# Nanobody designs against a 4Fe-4S ferredoxin from Eubacteriales

Target sequence: MLLLRGTTLTARRKAGGKSTVYVAAKVTKEKCSGCKLCIFTCPDPNVIKFVKANKKVEVDETRCKGCGLCAAVCPKGALAVSSL

Starting nanobody, numbered sequentially along the chain: QVQLVESGGGLVQTGGSLRLSCAASGRTDYIDMMGWFRQAPGKEREFVSSIDIDDGRLFYANSVKGRFTISRDNAKNTVYLQMNSLKAEDTAVYYCAALYEVYDDYDYDDYEIYWGQGTQVTVSS

This is the structural model for those sequences.
Amino acid sequence: MLLLRGTTLTARRKAGGKSTVYVAAKVTKEKCSGCKLCIFTCPDPNVIKFVKANKKVEVDETRCKGCGLCAAVCPKGALAVSSL
Amino acid sequence: QVQLVESGGGLVQTGGSLRLSCAASGRTDYIDMMGWFRQAPGKEREFVSSIDIDDGRLFYANSVKGRFTISRDNAKNTVYLQMNSLKAEDTAVYYCAALYEVYDDYDYDDYEIYWGQGTQVTVSS
């Protein structure tokens, strides 16, 4: 069941994987400046997209592997990896 | 669609300096960001530094702040990485990368990353 907008229950899930904890990067849009550094550093394609309407990024939590590289580089602290 | 050519790598002693260059050619008008990654033997490729092409904002990994400076020559679509106070830990293949905007959805900008072939930097004691 989805509990919150922007905190959608998602899975970084490995087929036959060992983890039952779902983690993904989450964007605090109010902090995001639209600099796209998170997109540049993300190792997986099509995980983080730039939304034209508000000029902020969004994470596809179903594709996110929870590695935290985007959070580490974000100059505004707009991204954090959290359990869902 | 975009070709990136690095130069300036080499062998240098600890405490020395090198300047890397990356020239972009081809369809460069959709490049949003250019920068540098590096990969040491047996390690994952890691972010080093970048420059936003539109507004000139600069970004650095914590491990290189204060030692490396990224800059750009707008007229030539070329970025530079000035590497000072080099350490053995900086030994790696350095890759130029470009964040290329691809429009395939009205609501989103999607991106591809183009990579250069890499240039070796070796820091000896």
């Amino acid at each position: 069941m989805l509990l919150l907008r922007g905190t959608t229950l998602t899975a970084r899930r490995k087929a036959g994987g060992k983890s039952t904890v779902y983690v993904a990067a989450k964007v605090t849009k109010e902090k995001c400046s639209g600099c796209k550094l998170c997109i540049f550093t993300c190792p997986d394609p099509n995980v983080i997209k730039f939304v034209k309407a508000n000029k902020k990024v969004e994470v596809d939590e179903t594709r996110c592997k929870g590695c935290g590289l985007c959070a580490a580089v974000c100059p505004k602290g707009a991204l954090a990896v959290s359990s869902l | 669609q975009v070709q990136l050519v690095e130069s300036g790598g080499g062998l240098v002693q600890t405490g020395g300096s090198l300047r890397l260059s990356c020239a972009a050619s081809g369809r460069t008008d959709y490049i949003d960001m250019m920068g540098w990654f590096r990969q040491a033997p047996g390690k994952e490729r890691e972010f080093v530094s970048s420059i936003d092409i539109d507004d000139g904002r600069l970004f650095y990994a914590n491990s290189v702040k204060g030692r490396f400076t990224i800059s750009r020559d707008n007229a030539k679509n070329t970025v530079y990485l000035q590497m000072n106070s080099l350490k053995a830990e900086d030994t790696a293949v350095y890759y130029c990368a470009a964040l290329y905007e691809v429009y395939d959805d009205y609501d989103y900008d999607d991106y591809e990353i183009y990579w250069g072939q890499g240039t070796q930097v070796t820091v000896s004691s």

All structures and binding outcomes here were computed rather than measured.

## Y to W at position 103, D to N at 105, Y to K at 108

Predicted affinity stayed about the same with these CDR3 replacements, so the starting design remained the incumbent. K108 kept tyrosine's contacts with target strand residues K49 and V51 and added a salt bridge to E58. W103 lost the contact with target K52, which position 105 only grazed either way. Gain and loss may have cancelled.

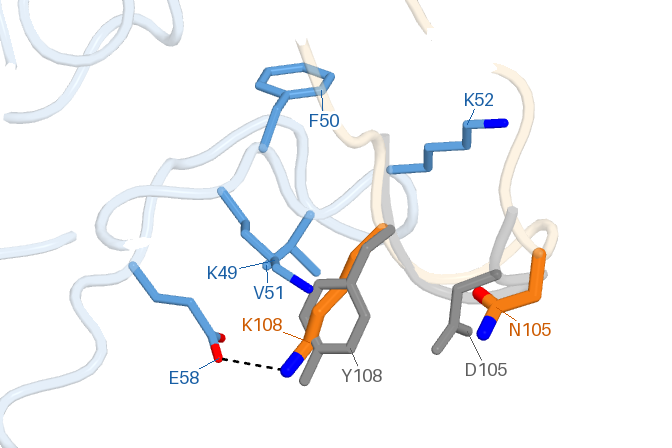
Y to K at 108 and D to N at 105 with target K49, V51, K52 and E58, showing old side chains gray, new ones orange and target residues blue. These views use one predicted model apiece and draw its polar contacts as dashes; only those that persist from model to model count as bonds in the text.

## D to E at position 32, Y to F at 111

These replacements left modelled binding essentially unchanged and were dropped. In CDR1, the longer acid preserved the salt bridge to target K36. In CDR3, F111 still lay against target K36 and I39 and also reached F50, suggesting that the tyrosine hydroxyl was dispensable.

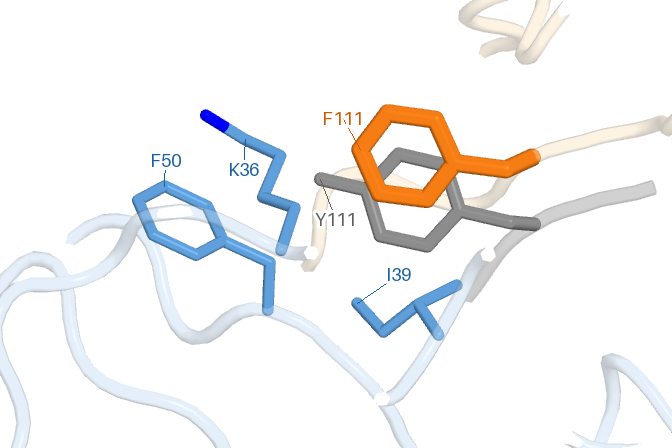
Y to F at 111 with target K36, I39 and F50.

## M to R at position 33, Y to W at 103

Predicted binding fell below the incumbent's. R33 in CDR1 kept methionine's contact with target F40 and hydrogen-bonded to the C35 backbone, but brought its positive charge close to target K36. That repulsion may have outweighed the gains, which included a hydrogen bond from binder Y111 to K36. W103 again lost target K52, so neither replacement could be blamed alone.

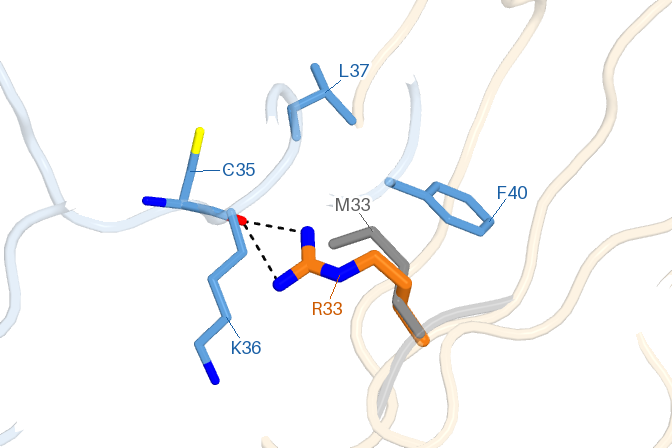
M to R at 33 with target C35, K36 and F40, the old binder overlaid on the new pose.

## A to S at position 97, L to R at 99, Y to R at 111

According to the structural model, this CDR3 trio greatly decreased binding, leaving no reliable placement for the nanobody. A97 and L99 had rested on target F40, and Y111 on K36 and I39. Polar and charged groups probably suited that largely hydrophobic helix poorly.

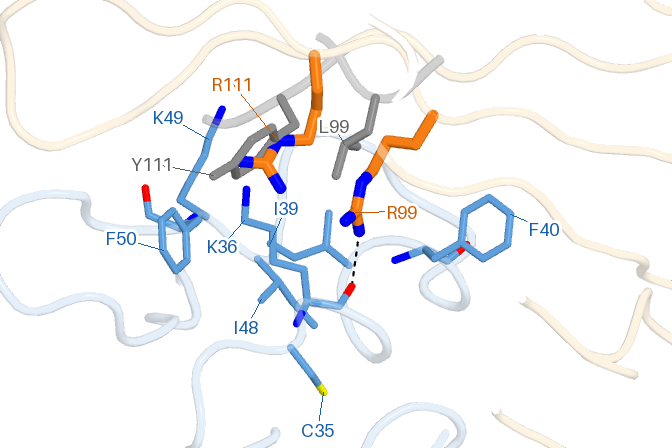
Y to R at 111 and L to R at 99 with target K36, I39 and F40.

## D to Y at position 107

Predicted affinity for this variant held about level, and the incumbent stayed. Both residues made a backbone-to-backbone hydrogen bond with target K52, which plausibly explained the indifference to this CDR3 side chain.

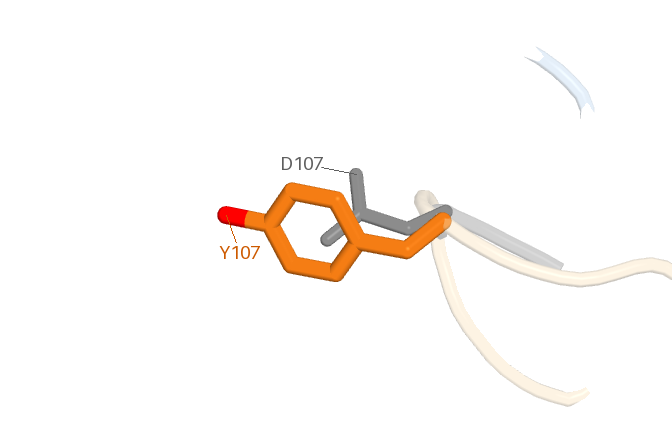
D to Y at 107, the old binder overlaid on the new pose, with no target residue close enough to draw.

## D to Q at position 32, G to M at 35

This CDR1 pair weakened predicted binding sharply and gave no trustworthy pose. Glutamine removed the charge that had paired with target K36. Methionine added bulk where glycine had just brushed target F40, perhaps crowding the ring. Either could have been responsible.

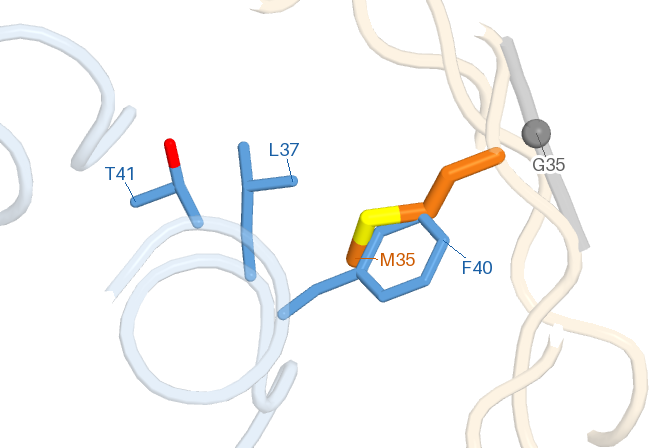
G to M at 35 with target L37, F40 and T41, the variant overlaid on the earlier pose.

## D to Y at position 109, D to P at 110

Modelled binding was down against the incumbent. D109 had hydrogen-bonded to the target F50 backbone and formed a salt bridge with K52, whereas Y109 met only N46. P110 gave up the salt bridge to target K49. The pose shifted, and binder S50 left target F40. Proline's rigid backbone may have disturbed CDR3's pairing with the target strand, although its effect was not isolated.

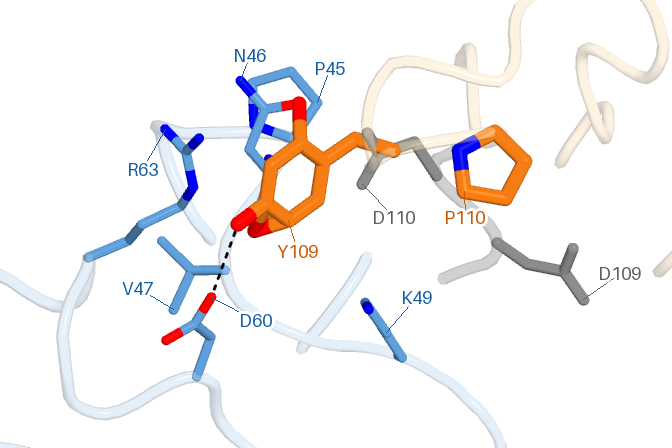
D to Y at 109 and D to P at 110 with target N46 and K49, the old binder overlaid on the new pose.

## A to W at position 97, Y to V at 111

In the structural model, these replacements cut binding severely, and the complex could not be placed with confidence. Tryptophan probably overfilled alanine's space beside target F40, while valine may have been too short to cover target K36 and I39.

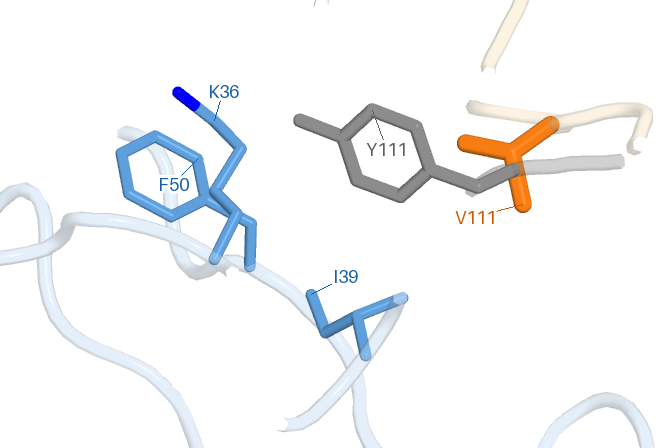
Y to V at 111 with target K36, I39 and F50, the variant overlaid on the earlier pose.

## I to K at position 113

Predicted affinity went up with I to K at position 113, making this design the incumbent. Like isoleucine, the CDR3 lysine lay against target F40, but it also hydrogen-bonded to the backbone of F40 and C42. Its carbon chain apparently preserved the packing while its amine reached carbonyls at the helix end. Binder L99 also gained contact with target I39.

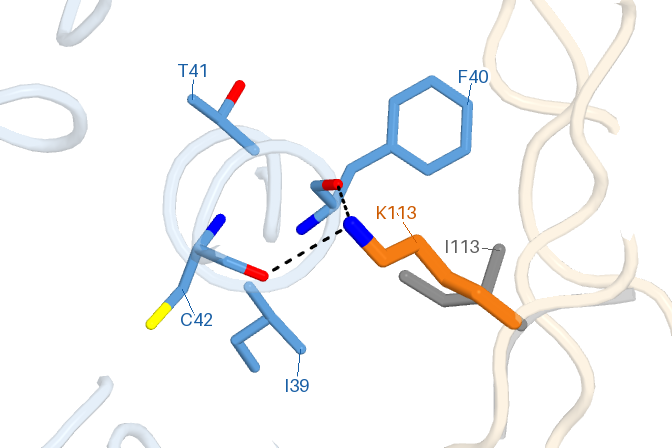
I to K at 113 with target I39, F40, T41 and C42.

## M to K at position 33, D to Y at 107, D to Y at 110

Together these strengthened predicted binding and were carried forward. K33 retained the contact with target F40 and added a hydrogen bond to the C35 backbone, perhaps fitting beside K36 more easily than arginine had. Y107 kept its backbone bond to target K52, and Y110 rested against target K49 in place of a salt bridge. Binder Y108 gained a hydrogen bond to target E58, while binder D109 lost its salt bridge to K52. Position 107 had made little difference alone, pointing toward 33 or 110.

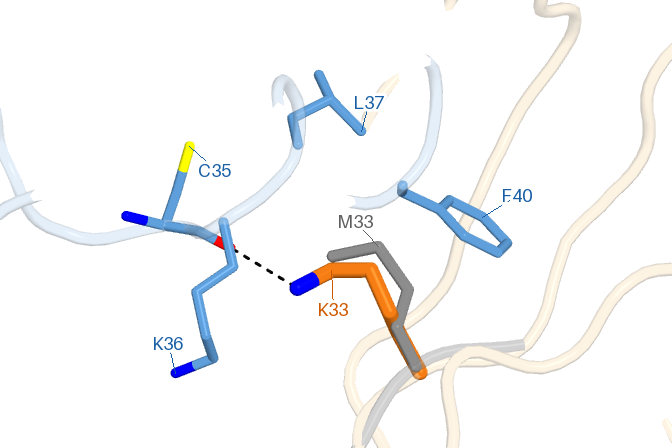
M to K at 33 with target C35, K36, L37 and F40.

## A to Y at position 97

Computed binding dropped far below the incumbent's. Tyrosine touched target F40 just as alanine had, so the contacts did not explain the loss. A large ring may simply have fitted badly at the base of CDR3.

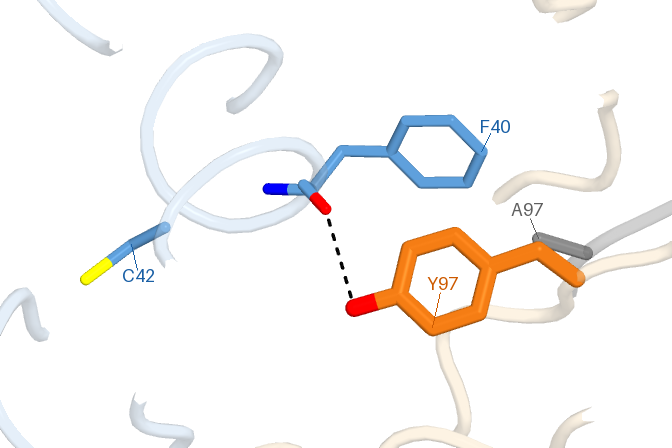
A to Y at 97 with target F40 and C42.

## A to R at position 98, D to Y at 109

According to the structural model, this pair increased binding, and it joined the incumbent. R98, like alanine, scarcely reached target F40. With no proline beside it this time, Y109 kept the backbone bond to target F50 and the contacts with F50 and K52. Binder K33 gained contact with target K36. A ring may have covered the strand better than an acid without its salt bridge, but the credit could not be divided.

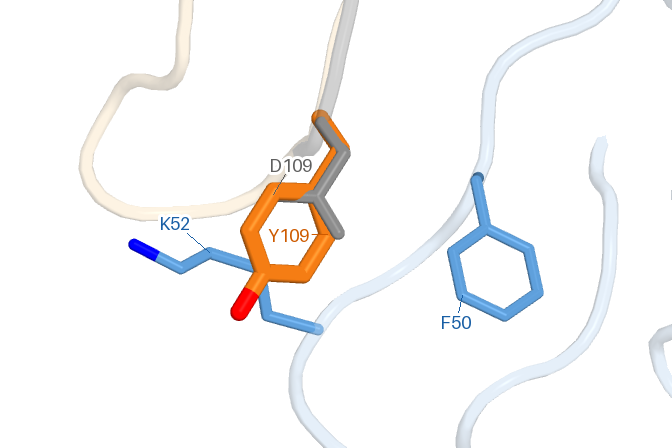
D to Y at 109 with target F50 and K52.

## A to D at position 97

Predicted affinity for this variant fell steeply. Aspartate still touched target F40, probably at the cost of burying a charge against the ring. Elsewhere, binder D32 lost its packing against target K36, and target K52 lost a salt bridge from binder D104 and a backbone hydrogen bond involving binder D105.

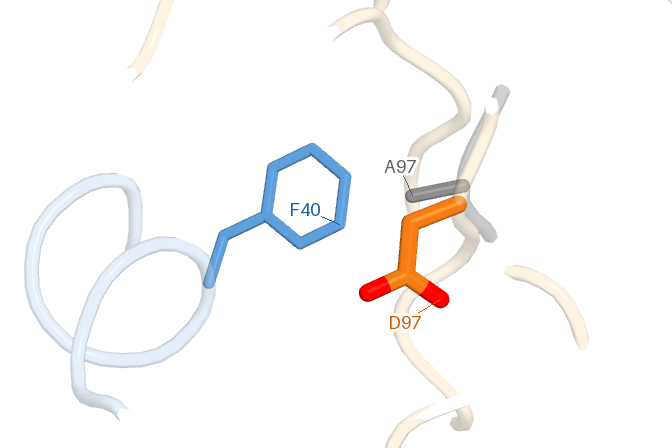
A to D at 97 with target F40.

## D to Y at position 32, Y to F at 106, Y to R at 111

These replacements greatly weakened modelled binding, and no dependable pose emerged. Y32 removed the acid paired with target K36, and R111 put a positive charge where a ring had covered target K36, I39 and F50. Y106 had only skimmed target K52, making the other positions likelier causes.

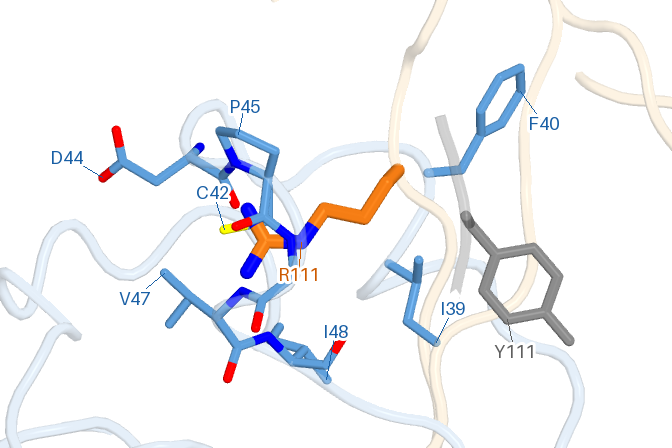
Y to R at 111 with target I39, F40 and C42, the variant overlaid on the earlier pose.

## F to E at position 59

Predicted binding was far down against the incumbent, with the nanobody's placement uncertain. The CDR2 phenylalanine had covered target C35, L37 and P75, a nonpolar patch that presumably offered glutamate nothing to offset shedding its water.

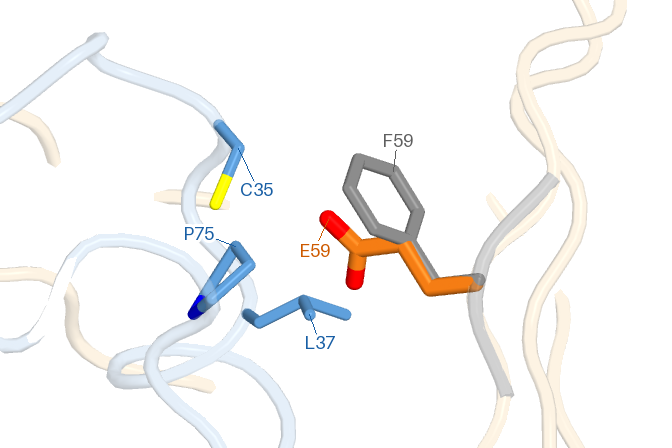
F to E at 59 with target C35, L37 and P75, the variant overlaid on the earlier pose.

## D to Y at position 104, Y to D at 110

The structural model indicated decreased binding for this pair. Y104 lost the salt bridge to target K52 and found no stable partner. D110 restored the salt bridge to target K49 but surrendered tyrosine's packing against N46 and K49. The regained ion pair apparently did not compensate.

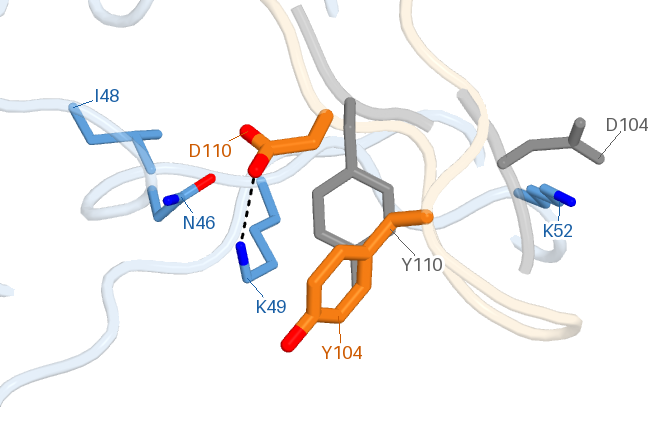
Y to D at 110 and D to Y at 104 with target N46, K49 and K52.

## K to W at position 33, Y to D at 109

Predicted affinity went down markedly. W33 still hydrogen-bonded to the target C35 backbone but lost L37, and D109 slipped off target F50 and K52. The pose shifted, separating framework F37 and F47 from target T41 and V73 despite new salt bridges elsewhere. Since earlier designs had accommodated D109, tryptophan's bulk was the likelier trigger.

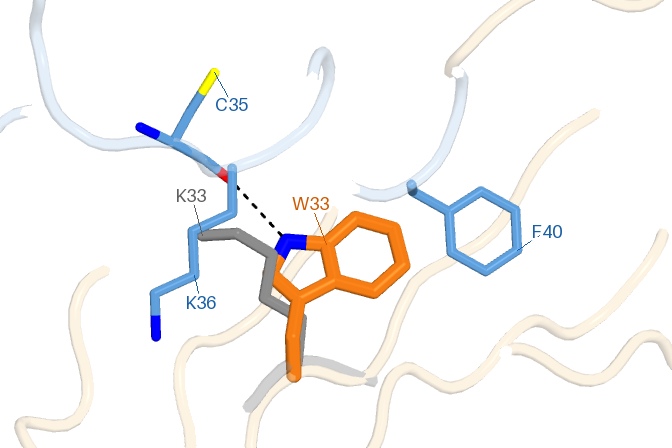
K to W at 33 with target C35, K36 and F40, the old binder overlaid on the new pose.

## G to S at position 35, Y to R at 109

These replacements weakened predicted binding and were not kept. S35 pressed against target F40, while binder S50 lost that ring and binder L99 lost target I39, suggesting crowding. R109 retained the backbone bond to target F50 but no longer packed against that residue, and it set a positive charge beside target K52.

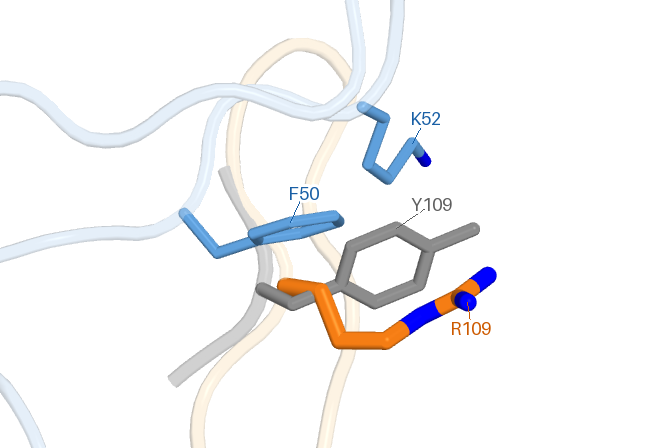
Y to R at 109 with target F50 and K52.

## The resulting design

The best design carried M to K at position 33, A to R at 98, D to Y at 107, 109 and 110, and I to K at 113. It was predicted to bind far better than the start, with a confidently modelled interface.

Final sequence: QVQLVESGGGLVQTGGSLRLSCAASGRTDYIDKMGWFRQAPGKEREFVSSIDIDDGRLFYANSVKGRFTISRDNAKNTVYLQMNSLKAEDTAVYYCARLYEVYDDYYYYYYEKYWGQGTQVTVSS

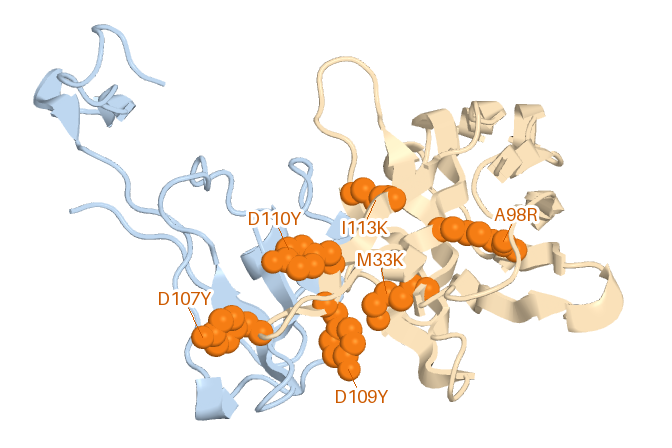
The whole final complex, with the target pale blue, the binder pale orange and side chains differing from the start as orange spheres.

## What this target wants

The predictions favored close, largely nonpolar packing around target F40, supplied by binder F37, F47, S50, A97 and L99. They also favored an aromatic at binder position 59 over target C35, L37 and P75, and another at 111 over K36, I39 and F50.

At the edges, the favored designs had lysines at binder positions 33 and 113 reaching the target backbone, an acid at 32 for target K36, and an acid at 104 for target K52. Binder positions 107 and 109 held the target's F50 to K52 stretch through backbone hydrogen bonds. Tyrosines at 109 and 110 featured in improved designs, though neither was tested alone.

The clearest things to avoid were bulk or negative charge at binder position 97 and an acid at 59. Combined replacements also cast doubt on enlarging G35, removing the acid at 32 or the ring at 111, and placing arginine or tryptophan at 33, arginine at 99 or 109, or proline at 110.